# Side-chain replacements in an antibody Fv against a 2Fe-2S ferredoxin

An arginine on a strand of the target, a 2Fe-2S ferredoxin from Pseudomonadota, is the most distinctive residue of this site. The antibody's light chain packs against it and hydrogen-bonds to it, while the heavy chain places a second positive charge close by.

Target sequence: MPTVRVLPHPHLCPTGVNFESKPGQSLCDALLAAGVPLEHACEKVAACATCHVYIRQGGASVPPSNDLEEDQLDSAWALQADSRLACCVKLGDTDLLIEIPKHSRNHAREHG

Starting design: VH: QITLKESGPTLVKPTQTLTLTCTVSGFSLTDYNVHWIRQPPGKALEWLGVISSDGSTDYNAAFMSRLTITKDNSKNQVVLTMNNMDPVDTATYYCARTPTGQRYFDYWGQGTLVTVSS VL: DIQMTQSPSSLSASVGDRVTITCKASQDVYRFLAWYQQKPGKAPKLLIYDSSRRFTGVPDRFSGSGYGTDFTFTISSLQPEDIATYFCQQDLNYPLTFGQGTKLEIK

This is the structural model for those sequences.
Amino acid sequence: MPTVRVLPHPHLCPTGVNFESKPGQSLCDALLAAGVPLEHACEKVAACATCHVYIRQGGASVPPSNDLEEDQLDSAWALQADSRLACCVKLGDTDLLIEIPKHSRNHAREHG
Amino acid sequence: QITLKESGPTLVKPTQTLTLTCTVSGFSLTDYNVHWIRQPPGKALEWLGVISSDGSTDYNAAFMSRLTITKDNSKNQVVLTMNNMDPVDTATYYCARTPTGQRYFDYWGQGTLVTVSS
Amino acid sequence: DIQMTQSPSSLSASVGDRVTITCKASQDVYRFLAWYQQKPGKAPKLLIYDSSRRFTGVPDRFSGSGYGTDFTFTISSLQPEDIATYFCQQDLNYPLTFGQGTKLEIK
Repeated sequence: MPTVRVLPHPHLCPTGVNFESKPGQSLCDALLAAGVPLEHACEKVAACATCHVYIRQGGASVPPSNDLEEDQLDSAWALQADSRLACCVKLGDTDLLIEIPKHSRNHAREHG
Repeated sequence: QITLKESGPTLVKPTQTLTLTCTVSGFSLTDYNVHWIRQPPGKALEWLGVISSDGSTDYNAAFMSRLTITKDNSKNQVVLTMNNMDPVDTATYYCARTPTGQRYFDYWGQGTLVTVSS
Repeated sequence: DIQMTQSPSSLSASVGDRVTITCKASQDVYRFLAWYQQKPGKAPKLLIYDSSRRFTGVPDRFSGSGYGTDFTFTISSLQPEDIATYFCQQDLNYPLTFGQGTKLEIK
């Protein structure tokens, strides 16, 4: 029973969150179920980049991105080599370490 | 009151199999993972392995060929079995618990010293 | 495997002193670092997790900081009961690994 560990995000999960994963579930659904209100403006069908995350560890154990995901990732804020769309990541049998970007295309916040 | 307590033999001869039992109280083994860690005299702690709440296991590769961790949820017992003991395996053996989804140890047993000698 | 190196290996200090122990990871462990206190003949006790968070019941003279590879543990005002060995632990990856410990003595 693998775990998903989410690094702290100042607004979505200020202290981070860890939870047990269910193989086959999308990462986006798992984050929402764990109380991390990740944006998913395109209803999780890879039509936008609002569910952008970094997979800091365990990314090799999930299905690689396809052309639809990569096209949407091209518009993501602060894209990195380990960027994925959470709606396109199916959880497997290996632990994941996830970081949520502080900014997204549809996630505007006033900074104090 | 969360407790873990290791029990088993304190003296084992080389080549013999060590069996240690960790008896837990104050929490359910269906909700928490339990690890085994050892500390050779005067040396750093060494992580041996874990049995998760669902019964799955992970082992330190350095020991996995001779190490087995099992549990009985209804008896609140986690069992370490380590084959082919050697004098370098002389150590205090601990069982310890982690909080859900974490890998730092919030509660430890008091430990049991196992000496491997002829 | 991630190697954890502590510094110093031992130190002596007076009651009331500020004590600092460092821990270095061989690779990025982000915030996944814990600190333990171990008194002779006793099991370790968790003091700090997630680099800087105190475990329940731990006095506020104990603190931790750091992110990535370099971590610091501090006792702001040393007390006689703080004589112990202190260990860091990375909790990012299996195998979980520990520093070699820092033995703290009172002058």

All structures and changes in binding described here are computed, and none has been checked by experiment. Antibody residues are labelled heavy or light and numbered sequentially along each chain.

The central arginine is target R5. At the start, it hydrogen-bonds to the backbone of light D91 and L92, and light F32 packs against it. Light Y30 and F32 share target L7 and L97, while the heavy chain reaches target M1, N18 and D95.

## 1. Heavy D54Y, Q102H and R103Q

Together, heavy D54Y, Q102H and R103Q are predicted to diminish binding greatly. In the starting design, heavy D54 hydrogen-bonds to the backbone of target M1, heavy Q102 hydrogen-bonds to target N18, and heavy R103 forms a salt bridge with target D95. The variant cannot be placed reliably on the target, and no single replacement can be blamed.

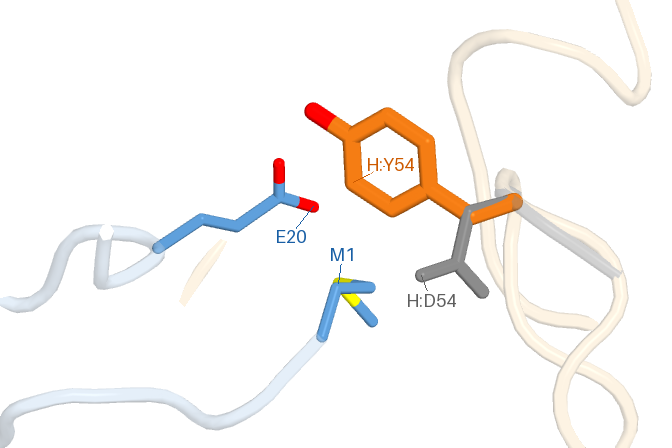
Heavy D54Y, overlaid on the earlier pose, with the old side chain gray, the new one orange, and target M1 and E20 blue. Only one of the repeated predictions is pictured each time, with dashes for its possible hydrogen bonds; the text follows the consensus of the predictions, so the two can differ.

## 2. Heavy R103N

Heavy R103N alone is predicted to diminish binding sharply. The CDR-H3 arginine pairs with target D95 but also lies near the like charge of target R5, and a short, neutral asparagine would remove both interactions. Its own contacts are uncertain, but the result suggests that the arginine contributes more than the repulsion costs.

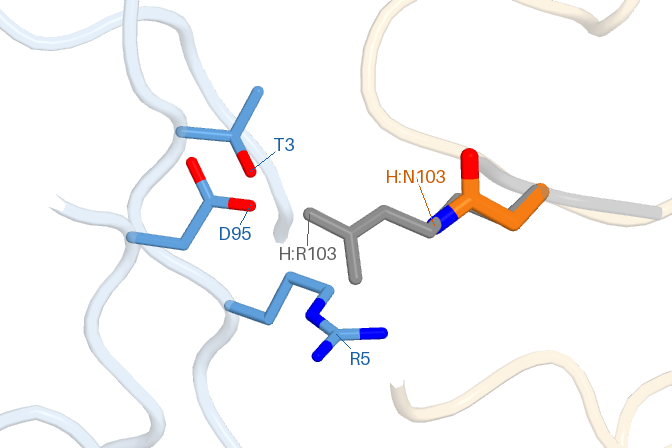
Heavy R103N, overlaid on the earlier pose, with target T3, R5 and D95.

## 3. Heavy D54S and R103I, light F32Y

Combining heavy D54S and R103I with light F32Y is predicted to diminish binding. Isoleucine cannot keep the salt bridge to target D95, serine may fall short of target M1, and tyrosine adds a hydroxyl to a ring lying against target R5, L7 and L97. Without a dependable model of the complex, these remain possible causes only.

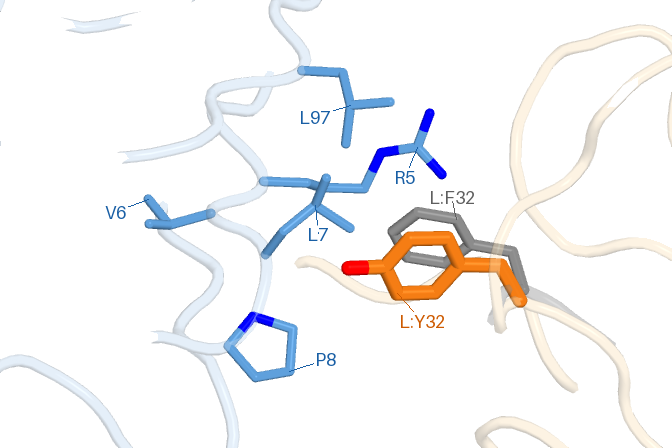
Light F32Y, overlaid on the earlier pose, with target R5, L7, P8 and L97.

## 4. Heavy S52N

The replacement heavy S52N is predicted to diminish binding greatly. This CDR-H2 serine makes no lasting contact with the target, and the variant's placement is uncertain, so the contacts do not explain the loss.

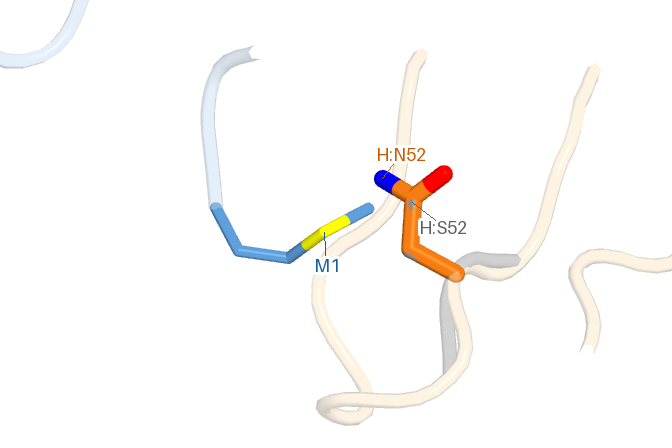
Heavy S52N, overlaid on the earlier pose, with target M1.

## 5. Heavy G101S and Q102L, light R31L

Heavy G101S and Q102L with light R31L are predicted to boost binding greatly. In CDR-H3, hydrogen bonds to target N18 from the glycine backbone and the glutamine give way to packing by serine and leucine. In CDR-L1, leucine takes over from arginine against target P8, and a nonpolar side chain plausibly suits the proline ring better.

The gain cannot be divided among the three replacements. All are carried forward, and this design succeeds the start as the running best.

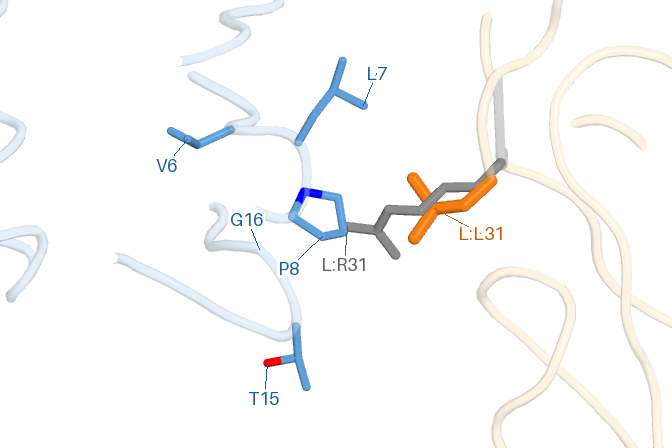
Light R31L with target L7, P8 and T15.

## 6. Light F32M

Light F32M is predicted to diminish binding relative to design 5. Phenylalanine touches target R5, L7 and L97, whereas methionine keeps R5 and L97 but loses L7. A broad, rigid ring probably covers this patch better than a narrow, flexible chain.

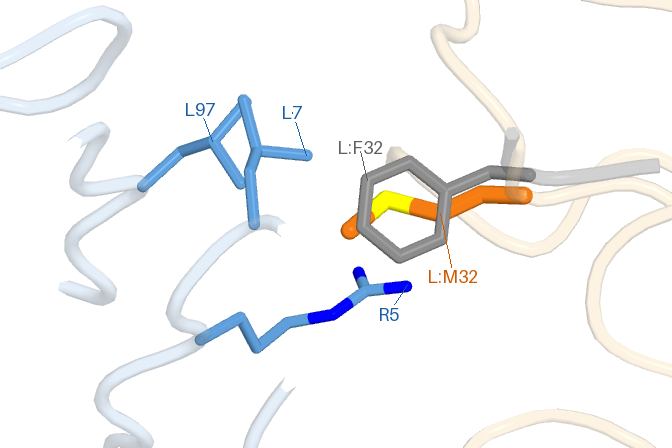
Light F32M with target R5, L7 and L97.

## 7. Heavy S101D

Introducing heavy S101D is predicted to diminish binding severely. The serine rests against target N18, while the aspartate's contacts cannot be assigned with confidence. One possible reason is repulsion between the new carboxylate and nearby target E20.

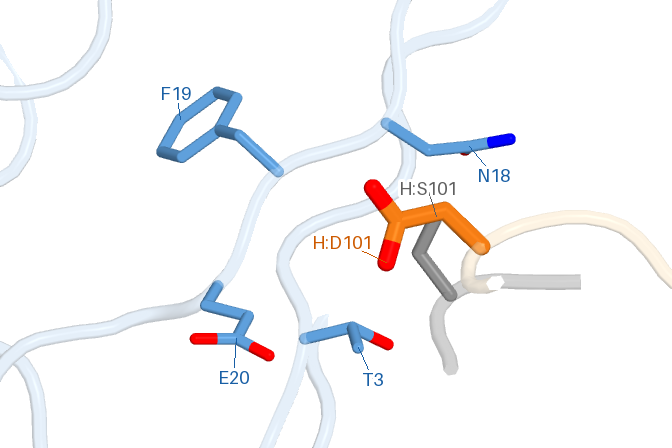
Heavy S101D with target T3, N18, F19 and E20.

## 8. Heavy T100S and L102D, light N93F

As a set, heavy T100S and L102D and light N93F are predicted to diminish binding greatly. In the running best, heavy T100 hydrogen-bonds to target E20, heavy L102 lies against target N18, and light N93 hydrogen-bonds to target Q57. A phenylalanine side chain cannot make that last bond, and aspartate puts a charge where leucine packs. Either could matter, but the variant has no trustworthy pose.

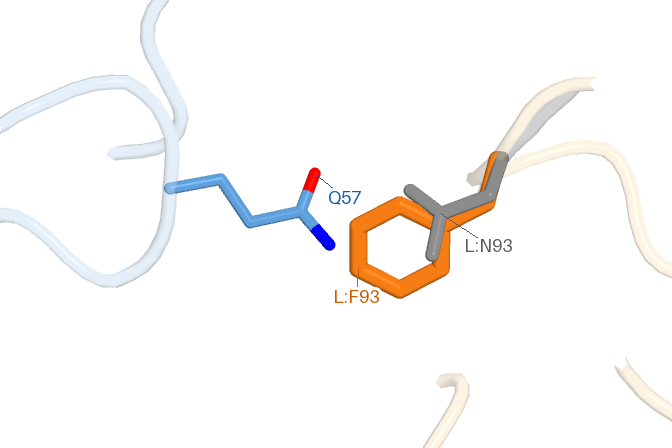
Light N93F, overlaid on the earlier pose, with target Q57.

## 9. Heavy R103F, light R53K and N93L

Heavy R103F, joined by light R53K and N93L, is predicted to diminish binding by a wide margin. The original residues meet target D95, T15 and Q57, respectively. The new arrangement is unresolved, although the two nonpolar replacements would forfeit a salt bridge and probably a hydrogen bond. The effect of the lysine in CDR-L2 cannot be separated from theirs.

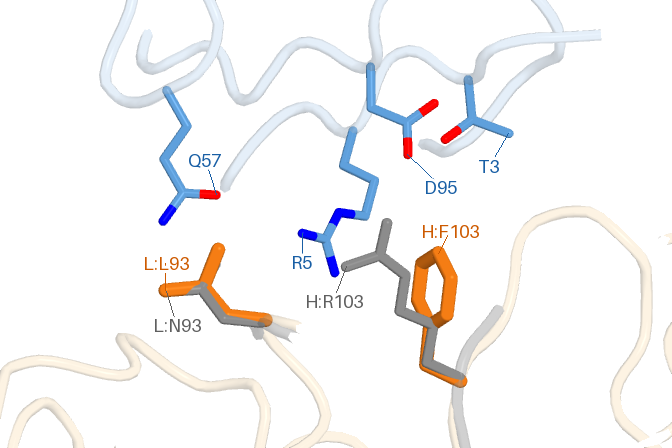
Heavy R103F and light N93L, overlaid on the earlier pose, with target T3, R5, Q57 and D95.

## 10. Heavy L102I

Heavy L102I is predicted to leave binding essentially unchanged. Leucine packs against target N18 and isoleucine only grazes it, which suggests that close packing here matters little. The running best keeps its leucine.

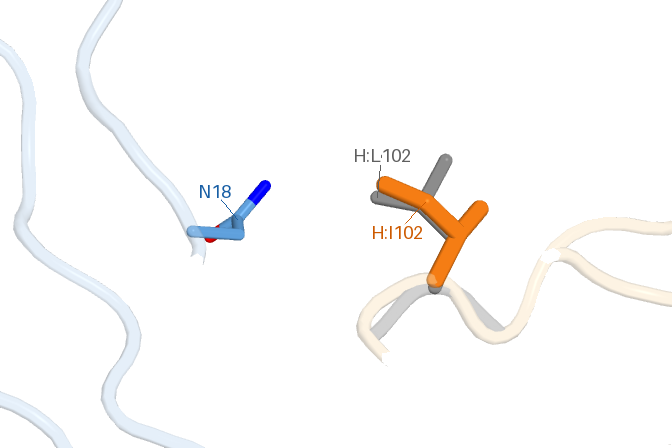
Heavy L102I with target N18.

## 11. Heavy S101T

The replacement heavy S101T is predicted to boost binding. Serine contacts only target N18, whereas threonine lies against target T3, N18, F19 and E20. Its extra methyl group probably fills space over these strands without adding a charge. The threonine is carried forward in the new running best.

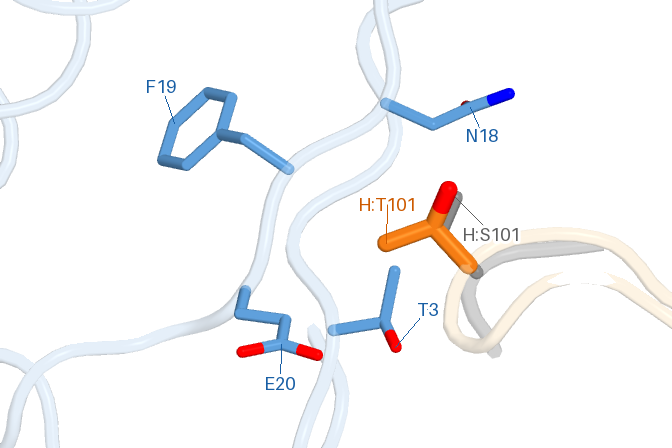
Heavy S101T with target T3, N18, F19 and E20.

## 12. Heavy S52T and D54N, light Y30V

Against design 11, heavy S52T and D54N with light Y30V are predicted to diminish binding sharply. Light Y30 spans target L7, R56 and L97, a surface that valine is probably too small to cover. The heavy replacements might also disturb the CDR-H2 hydrogen bond to target M1. No reliable pose is available to weigh these explanations.

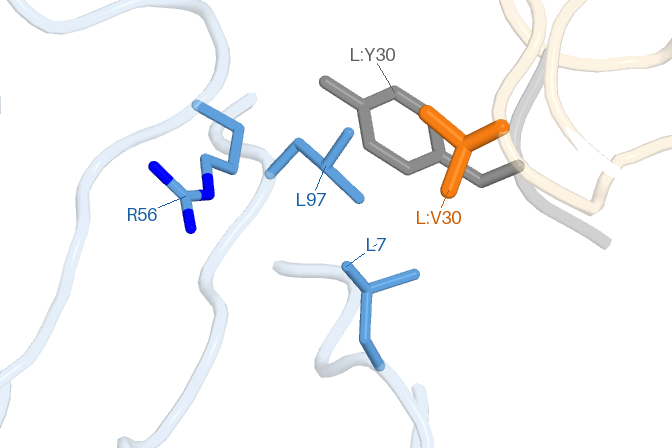
Light Y30V with target L7, R56 and L97.

## 13. Heavy D54K and R103K, light F32V

Heavy D54K and R103K plus light F32V are predicted to diminish binding greatly. They reverse the charge beside target M1, change the partner of target D95, and remove the ring from target R5, L7 and L97. The resulting contacts are unclear, and the combination does not show whether lysine alone could serve at heavy 103.

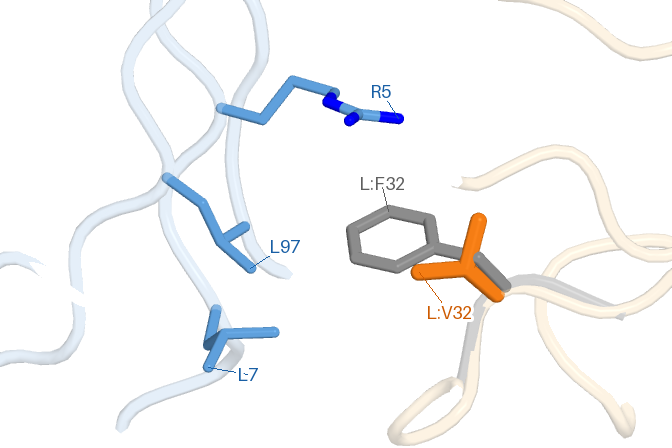
Light F32V, overlaid on the earlier pose, with target R5, L7 and L97.

## 14. Heavy D54I, light Y30L and L92W

Combining heavy D54I with light Y30L and L92W is predicted to diminish binding severely. Isoleucine has no polar group to offer target M1, and leucine may cover less of target L7, R56 and L97 than tyrosine does. Light L92 lies against target Q57 and bonds through its backbone to target R5, so a bulky tryptophan could displace it. The variant is too uncertainly placed to confirm any of this.

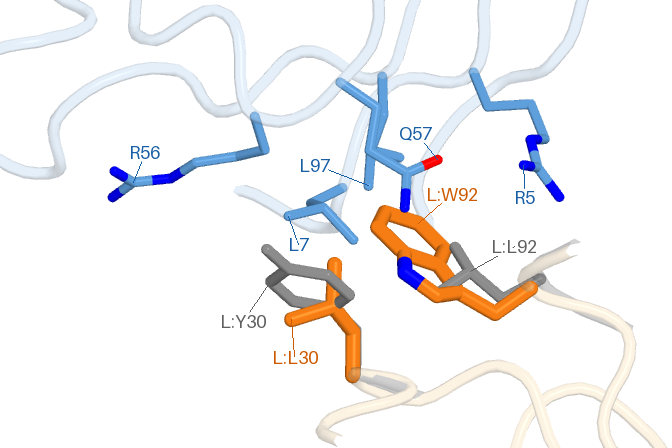
Light L92W and Y30L, overlaid on the earlier pose, with target R5, L7, R56, Q57 and L97.

## 15. Light F32D

On its own, light F32D is predicted to diminish binding greatly. Aspartate could in principle pair with target R5, but no convincing pose emerges. The likely cost is losing the ring's packing while placing a charge beside the nonpolar target L7 and L97.

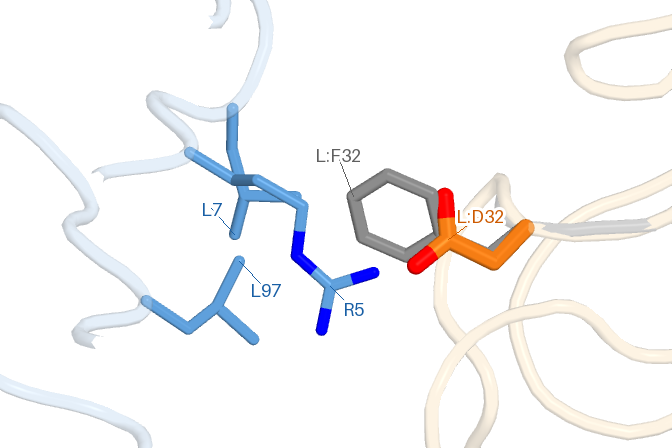
Light F32D, overlaid on the earlier pose, with target R5, L7 and L97.

## What the target favors

Design 11 is the best overall. It carries heavy G101T, heavy Q102L and light R31L, which together are predicted to boost binding greatly over the start. Its interface is modelled with moderate confidence.

Final design: VH: QITLKESGPTLVKPTQTLTLTCTVSGFSLTDYNVHWIRQPPGKALEWLGVISSDGSTDYNAAFMSRLTITKDNSKNQVVLTMNNMDPVDTATYYCARTPTTLRYFDYWGQGTLVTVSS VL: DIQMTQSPSSLSASVGDRVTITCKASQDVYLFLAWYQQKPGKAPKLLIYDSSRRFTGVPDRFSGSGYGTDFTFTISSLQPEDIATYFCQQDLNYPLTFGQGTKLEIK

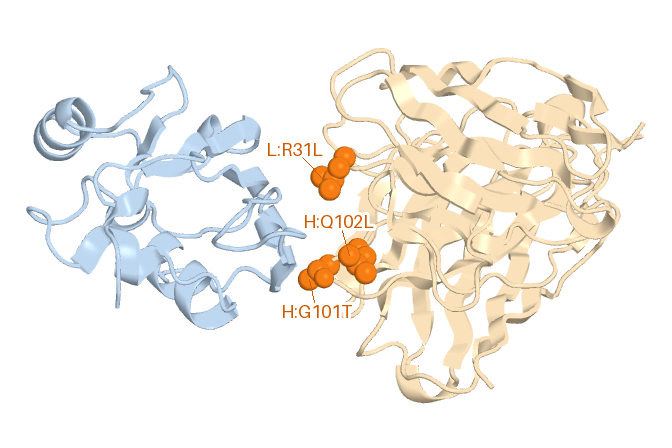
The whole final complex, with the target pale blue, the binder pale orange, and the side chains that differ from the start as orange spheres.

On the light chain, the predictions favor aromatic cover over target R5, L7 and L97. Phenylalanine outperforms methionine and aspartate at light 32, while the support for light Y30 comes only from combined replacements. The same caveat applies to a nonpolar light L31 against target P8 and a polar light N93 at target Q57. The backbone of light D91 and L92 continues to hold target R5.

On the heavy chain, they favor a small, neutral, branched threonine at 101 and an arginine at 103 that reaches target D95. Heavy 102 accepts leucine or isoleucine. The best design also has hydrogen bonds from heavy D54 to target M1 and from heavy T100 to target E20, though neither position is tested alone.

The predictions argue against aspartate at light 32 or heavy 101 and against asparagine at heavy 103. They also disfavor asparagine at heavy 52, showing that a residue without a steady target contact is not necessarily free to change.